# Editing a nanobody against a DUF4219 domain-containing protein

The target was a DUF4219 domain-containing protein from Peronospora matthiolae, and the binder was a 118-residue nanobody.

Target sequence: MSPKNDSGFKVEPFDGSNYGLWSYKMKMYLMSKGLWGAIAGDETTSAAKEQQAHAAIVLNLRDSQLMHVIDSATAREAWGRLARFHHSHDMANRLC

Starting design: QVQLQESGGGLVQAGGSLRLSCAASAADFSTYLMGWYRQAPGKERAAAAAASRDGETYAADSVKGRFTISRDNAKNTVYLQMNSLKPEDTAVYYCAALLVSVNPRSYWGQGTQVTVSS

A model of the two together, with the target as the first chain:
């Protein structure tokens, strides 16, 4: 019996570097687990999937990044705070 | 359940120092990410500093070199030493604890006011 996970990309815990790459890989991971609906605001997302998505995000953050999401009650809130923080930095560096 | 109580806030002159304390009622205090957050008038609450479960510390860029977080797991207490205070540091400062698990939870204190006069 062969492991299934060797064919998928792996998401390294986010340390604040390369937000664009991390967020893309993390989105693909969440989609592969059927959890992206929790971030996308799908009202049919079960409480179990909401919890799984929230935990997956939190457990994939180094402690330095956890400080941005400590007051987030849901996966969508946590994702949004990371995006807001890092898009502001990315806008200053990439779009100007 | 975790209850957090901040103390040490007050009025201070620019350039001065304050030390905030946060007493935690938690059985497993060392398993929490602890942090200090602040909310200035008209602004969103933002992270100022955090102390990891393994003793590493982090500080927001706006306070690096001026604010130092520390934790004493034996006393269930976290501290924020604030030096070289500026008027823009005026805010309500909150202590927070995050349980990092398959069911993440956060706990917050009631806040302590810090006012820095010019």
């Amino acid at each position: 019996m062969s492991p299934k996970n060797d064919s998928g990309f792996k998401v390294e815990p986010f340390d604040g570097s390369n937000y664009g790459l991390w967020s893309y890989k993390m989105k693909m991971y969440l989609m592969s687990k059927g959890l992206w609906g929790a971030i996308a605001g799908d009202e049919t997302t079960s409480a179990a999937k909401e919890q799984q998505a929230h935990a997956a995000i939190v457990l994939n953050l180094r402690d330095s990044q956890l400080m941005h999401v400590i007051d987030s009650a849901t996966a969508r809130e946590a994702w949004g705070r990371l995006a807001r923080f890092h898009h502001s930095h990315d806008m200053a560096n990439r779009l100007c | 359940q975790v209850q957090l109580q901040e103390s040490g806030g007050g009025l201070v002159q620019a350039g001065g120092s304050l030390r905030l304390s946060c007493a935690a009622s938690a059985a497993d205090f060392s398993t929490y990410l602890m942090g200090w957050y602040r909310q200035a008038p008209g602004k969103e609450r933002a992270a100022a500093a955090a102390a990891s479960r393994d003793g590493e510390t982090y500080a927001a860029d706006s306070v690096k070199g001026r604010f130092t977080i520390s934790r004493d797991n034996a006393k269930n207490t976290v501290y924020l030493q604030m030096n070289s205070l500026k008027p823009e540091d005026t805010a309500v400062y909150y202590c927070a604890a995050l349980l990092v698990s398959v069911n993440p939870r956060s706990y917050w204190g009631q806040g302590t006011q810090v006012t820095v006069s010019s």

Residues are numbered sequentially along each chain, without an antibody numbering scheme. All structures and effects described here were computed, and none was confirmed by experiment.

The starting design lay across a largely helical stretch of the target and the loop after it. In CDR2, R53 formed a salt bridge with target D63, while S52 and Y58 packed nearby. L33 in CDR1 and L98 and V100 in CDR3 met target L66, and P104 rested on target H54, A55 and V58. The framework contributed too: Y37 and W108 lay against target I70, and E44 paired with target R81 and R84.

Each trial edited the parent sequence, meaning the best design up to that point, and was compared with it.

## Trial 1: R53Q and Y58I

R53Q and Y58I were predicted to make the binder far less potent than the parent sequence. R53 had paired with target D63, and Y58 had covered target D63 and S64. Glutamine cannot form a salt bridge, and isoleucine lacks the ring, so both changes may have eroded the same patch. The variant had no reliable placement from which to read new contacts.

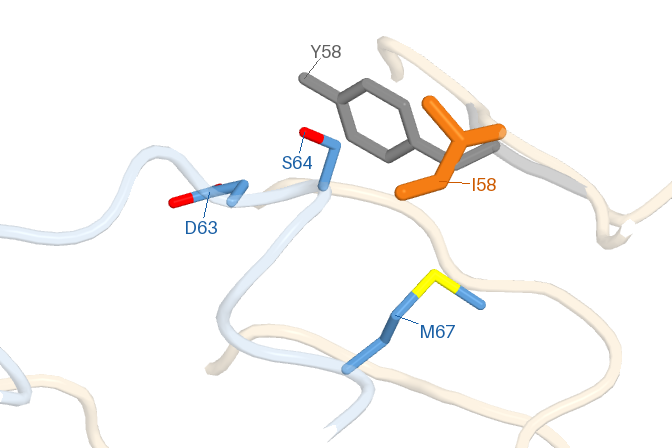
Y58I overlaid on the parent pose beside target D63, S64 and M67, with the old side chain gray, the new one orange and target residues blue. These views use one predicted model apiece and draw its polar contacts as dashes; the text follows the consensus of the predictions, so the two can differ.

## Trial 2: S101V, N103D and S106V

Engineered into the parent sequence, S101V, N103D and S106V greatly loosened predicted binding, leaving the pose uncertain. S101 had only grazed target A55 and L59, and N103 target Q51. S106, however, had hydrogen-bonded to the backbone of target I70. Valine has no hydroxyl to offer there, one plausible cost among these CDR3 changes.

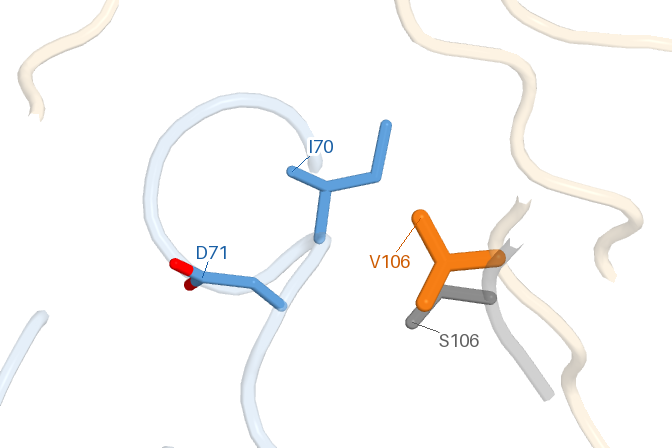
S106V beside target I70 and D71.

## Trial 3: A50W, S52Y and L98I

Consider A50W, S52Y and L98I. Together they badly hurt predicted binding, and no dependable complex emerged. The small A50 and S52 had sat against target M67 and D63, respectively, where aromatic rings may not have fitted. L98I also moved a side-chain branch nearer the backbone at a position that had packed on target L66 and I70.

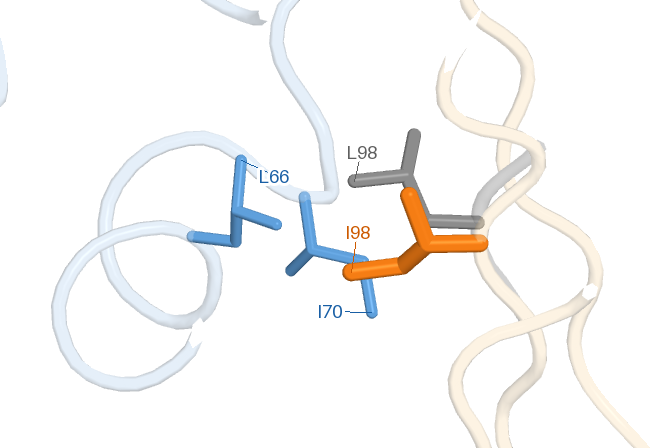
L98I beside target L66 and I70.

## Trial 4: L33K and Y58D

L33K and Y58D rendered the binder much less potent in the prediction, with no settled binding mode. Lysine brought a charge where L33 had touched target D63 and the hydrophobic L66. Aspartate replaced a ring lying on target D63 and S64, and may have been repelled by D63.

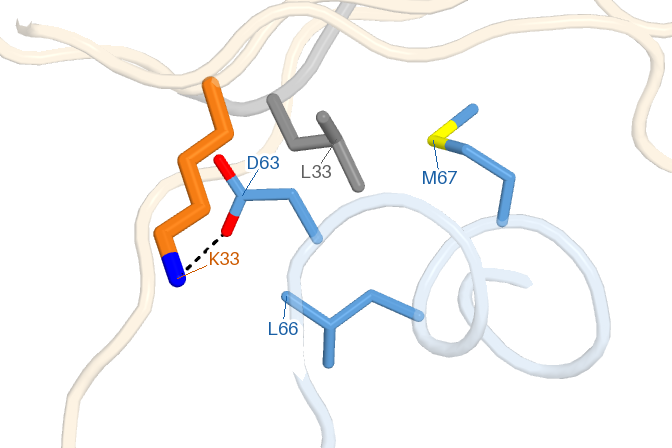
L33K beside target D63, L66 and M67.

## Trial 5: Y58H, A97Y and P104S

Introducing Y58H, A97Y and P104S sharply weakened modelled binding, and the binder could not be placed with confidence. Histidine shortened the ring over target D63 and S64, while tyrosine added bulk where A97 had just reached target I70. Serine removed the rigid proline that had fitted against target H54, A55 and V58. Any of these could have been responsible.

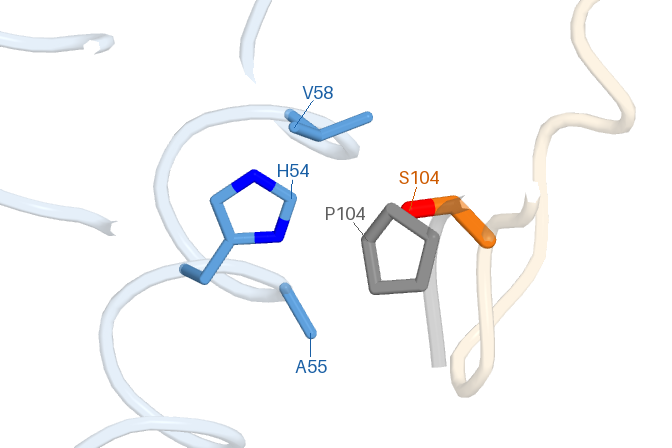
P104S beside target H54, A55 and V58.

## Trial 6: Y58L and V102T

Take Y58L and V102T. They helped predicted binding greatly, and this variant became the parent sequence. Whereas Y58 had lain on target D63 and S64, L58 packed against target M67, a natural hydrophobic partner. V102 had merely brushed target Q51 and A55, but T102 hydrogen-bonded to Q51 through its backbone.

The wider interface shifted too. L33 and S52 gained contact with target M67, and L98 with target V69. Y37 lost its bond to the target M67 backbone, and E44 lost its salt bridges, which were evidently dispensable in this pose. Closer packing around M67 may explain the gain, although neither edit was tested alone.

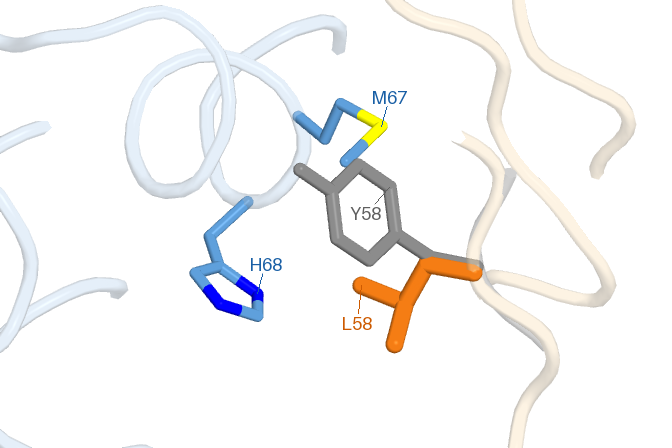
Y58L beside target M67 and H68, with the previous binder overlaid on the variant's pose.

## Trial 7: L33D, S52A and P104A

With L33D, S52A and P104A, the binder was expected to be far less potent, and its position was unresolved. L33 had been nestled among target L66, M67 and I70, probably a costly place for a carboxylate. The alanines removed a hydroxyl beside target D63 and M67 and the proline ring on target H54, A55 and V58.

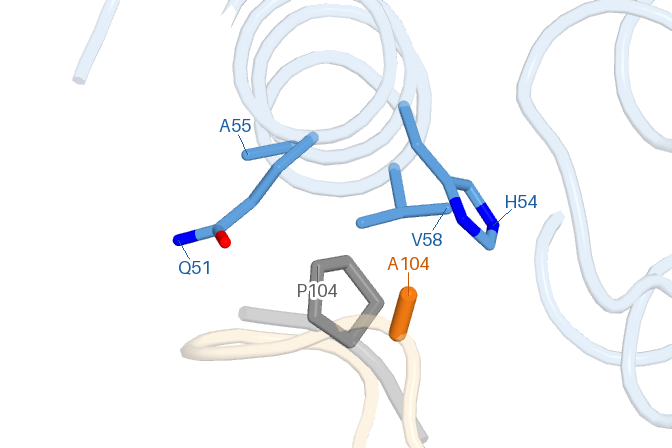
P104A overlaid on the parent pose beside target Q51, H54, A55 and V58.

## Trial 8: L58F, S101F and N103L

Built into the parent sequence, L58F, S101F and N103L loosened predicted binding severely. No trustworthy pose showed what the new side chains did. Rings replaced L58 on target M67 and the small S101 near target A55, V58 and L59, and leucine replaced an amide against the polar target Q51. Added hydrophobic bulk may simply have fitted poorly.

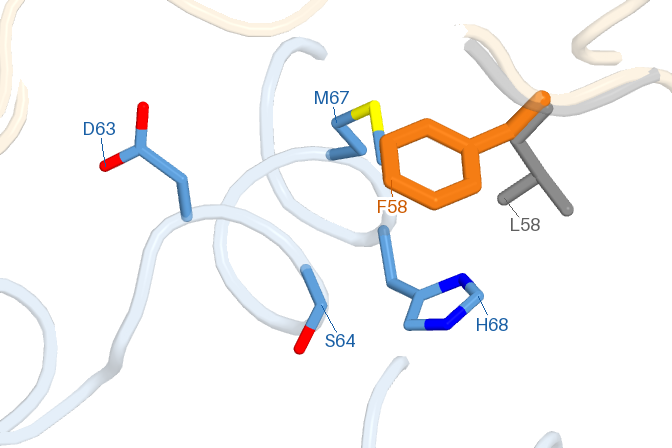
L58F overlaid on the parent pose beside target D63, S64, M67 and H68.

## Trial 9: L33W and L58Y

Now consider L33W and L58Y. They hurt predicted binding. W33 kept leucine's contacts with target L66, M67 and I70, and added packing and a hydrogen bond at target D63, the latter to its backbone. Y58 left target M67 for D63 and S64.

Meanwhile, A47 gained contact with target M67 as A50 lost it, and Y37 switched its hydrogen bond from the backbone of target D71 to that of M67. This resembled the starting arrangement, suggesting that the overall seating mattered more than tryptophan's extra contacts.

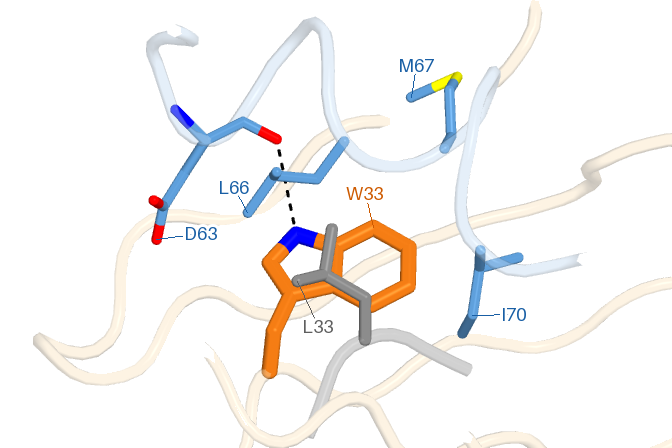
L33W beside target D63, L66, M67 and I70.

## Trial 10: L58Y and S106Y

L58Y and S106Y left the binder with far lower predicted potency. Y58 again moved off target M67, L33 lost that contact too, and Y37 gave up target D71. Y106 packed on target S72 and A73 but lost serine's hydrogen bonds to the backbone of target I70 and S72. Packing may have been a poor substitute along this polar edge.

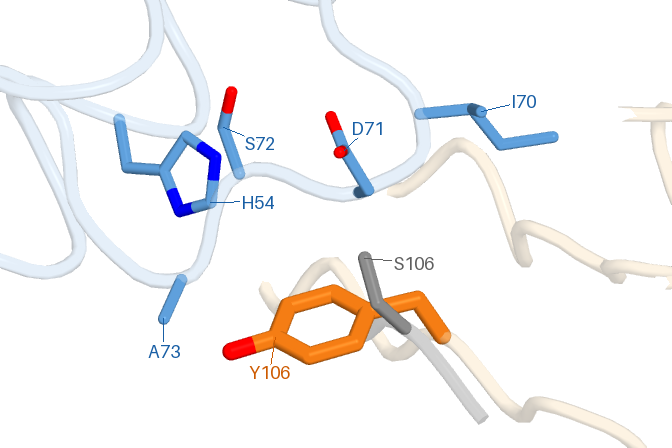
S106Y beside target H54, I70, D71, S72 and A73.

## Trial 11: T57V and N103Q

Placed in the parent sequence, T57V and N103Q greatly loosened computed binding. T57 had skimmed target M67, V57 made no lasting contact, and Q103 packed on target Q51 just as asparagine had. These local changes did not explain so large a loss. Further away, L33 again left target M67 and Y37 traded target D71 for M67, so even conservative edits may have disturbed the seating.

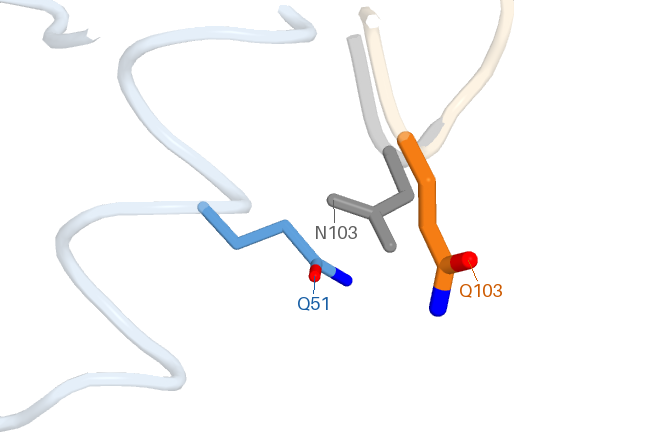
N103Q beside target Q51.

## Trial 12: A50M, V100R and S106W

Turn to A50M, V100R and S106W. They did great harm to predicted binding and gave no credible pose. Methionine needed more room than A50 against target M67, and arginine brought a charge where V100 had met the hydrophobic target V58 and L66. Tryptophan replaced the hydroxyl beside the target I70 and S72 backbone. Crowding and charge burial were both possible causes.

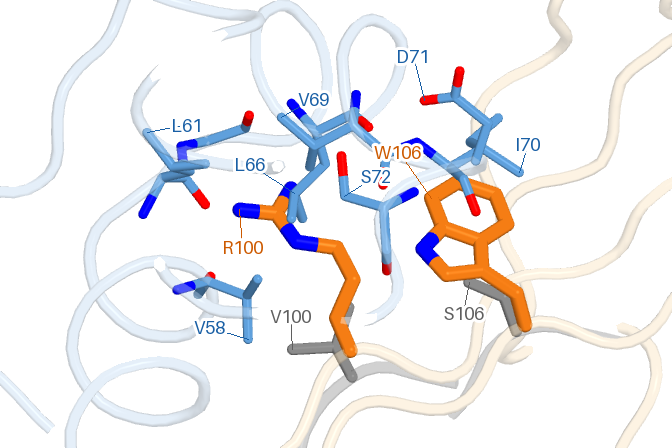
V100R and S106W overlaid on the parent pose, with nearby target residues including V58, L66, I70 and S72.

## Trial 13: D54N, L58R and S106N

D54N, L58R and S106N were predicted to make the binder more potent, and the variant became the parent sequence. D54 had held a negative charge close to target D63, whereas the neutral N54 touched it lightly, presumably easing repulsion. R58 preserved the packing on target M67 and added a hydrogen bond to target H68, a combination suited to arginine's long stem and polar tip.

N106 kept serine's bonds to the backbone of target I70 and S72, added one to the D71 backbone and packed on target A73. V100 also gained contact with target L59. Each edit made chemical sense, but their contributions could not be separated.

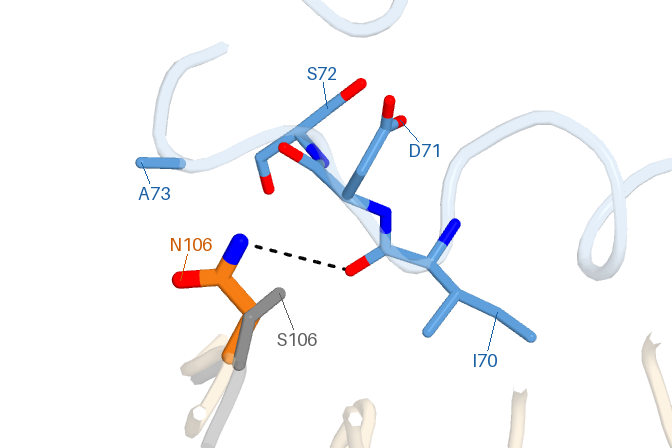
S106N beside target I70, D71, S72 and A73.

## Trial 14: P104L and N106P

Engineered into the parent sequence, P104L and N106P drastically weakened predicted binding, and the pose became unclear. Leucine gave up proline's compact fit on target H54, A55 and V58. Proline at 106 could donate no hydrogen bonds to the target backbone from I70 to S72. Moving a proline may also have reshaped CDR3.

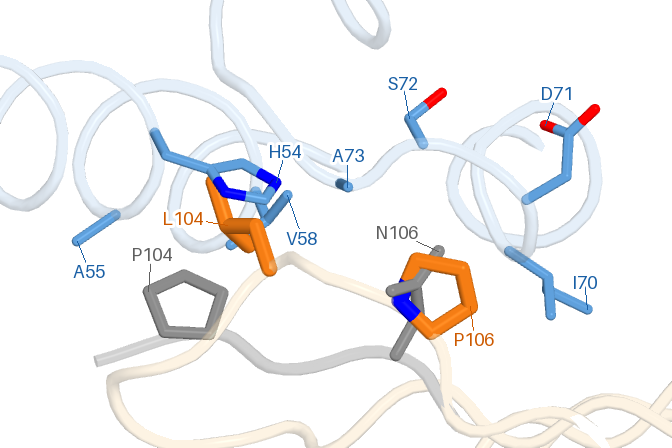
P104L and N106P overlaid on the parent pose, with nearby target residues including H54, V58, I70 and S72.

## Trial 15: R53S, R58Y and S101G

Consider R53S, R58Y and S101G. They hurt predicted binding heavily, with no convincing placement on the target. Serine removed the charge paired with target D63, and tyrosine replaced the arginine spanning target M67 and H68. S101 had made little contact, but glycine may have made CDR3 more flexible.

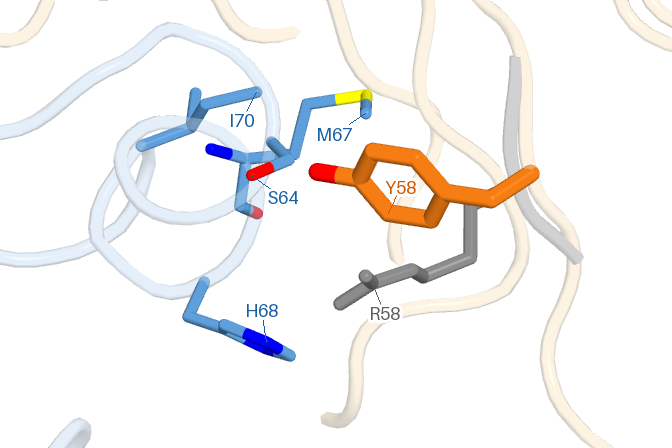
R58Y overlaid on the parent pose beside target S64, M67, H68 and I70.

## Trial 16: R53Y and S101G

R53Y and S101G made the binder far less potent in the prediction, again without a reliable pose. R58 was retained here, so its replacement was not needed for a large loss. Tyrosine could not reproduce the salt bridge to target D63, a likely cost, although glycine near target A55, V58 and L59 could also have contributed.

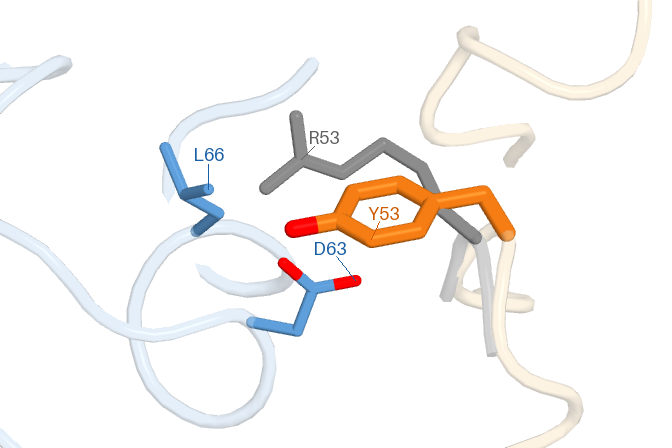
R53Y overlaid on the parent pose beside target D63 and L66.

## Trial 17: L33W, S52H and E56F

Added to the parent sequence, L33W, S52H and E56F strongly loosened modelled binding and left the complex poorly defined. L33, S52 and E56 had all packed on target M67, and introducing rings at all three positions may have overcrowded it.

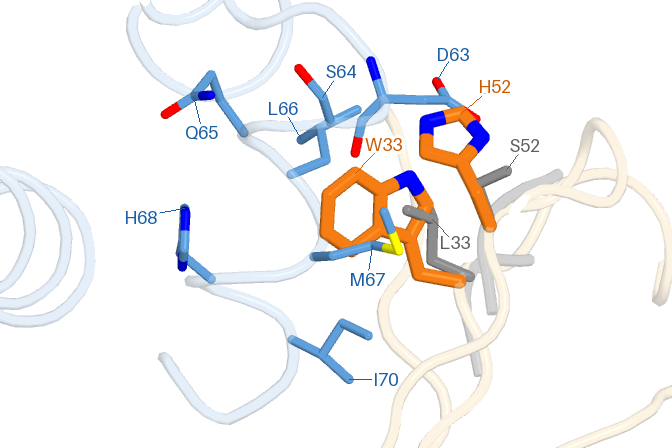
L33W and S52H overlaid on the parent pose, with nearby target residues including D63, L66, M67 and I70.

## The final design

The best design overall came from trial 13 and differed from the start by D54N, Y58R, V102T and S106N. Its interface was modelled with confidence, and it was predicted to bind far better than the starting design.

Final sequence: QVQLQESGGGLVQAGGSLRLSCAASAADFSTYLMGWYRQAPGKERAAAAAASRNGETRAADSVKGRFTISRDNAKNTVYLQMNSLKPEDTAVYYCAALLVSTNPRNYWGQGTQVTVSS

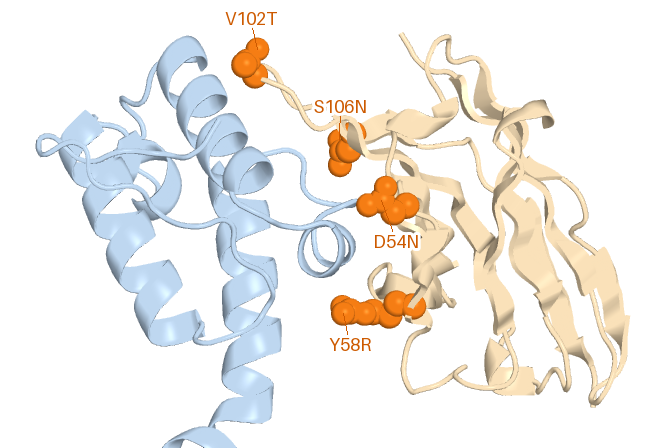
The whole final complex, with the target pale blue, the binder pale orange and side chains that differ from the start shown as orange spheres.

## What this target wants from a binder

Because edits always came in groups, preferences at single positions remain inferences. The predictions favored closely fitted cover over target V58, L59, L66, M67, V69 and I70, supplied by binder L33, L98 and V100, with small residues at 50 and 52 and proline at 104. At binder position 58, they favored leucine or arginine packed on target M67, with arginine also reaching H68.

Around that core, they favored binder R53 paired with target D63 and a neutral residue at 54. They also favored a small hydrogen-bond donor at 106, serine or asparagine, facing the target backbone from I70 to S72. Binder Y37 against target D71 and the T102 backbone against target Q51 completed the favored arrangement.

The predictions argued against charges at binder positions 33 and 100, aromatic bulk crowded around target M67, replacement of R53 or P104, and bulky or nonpolar residues at 106.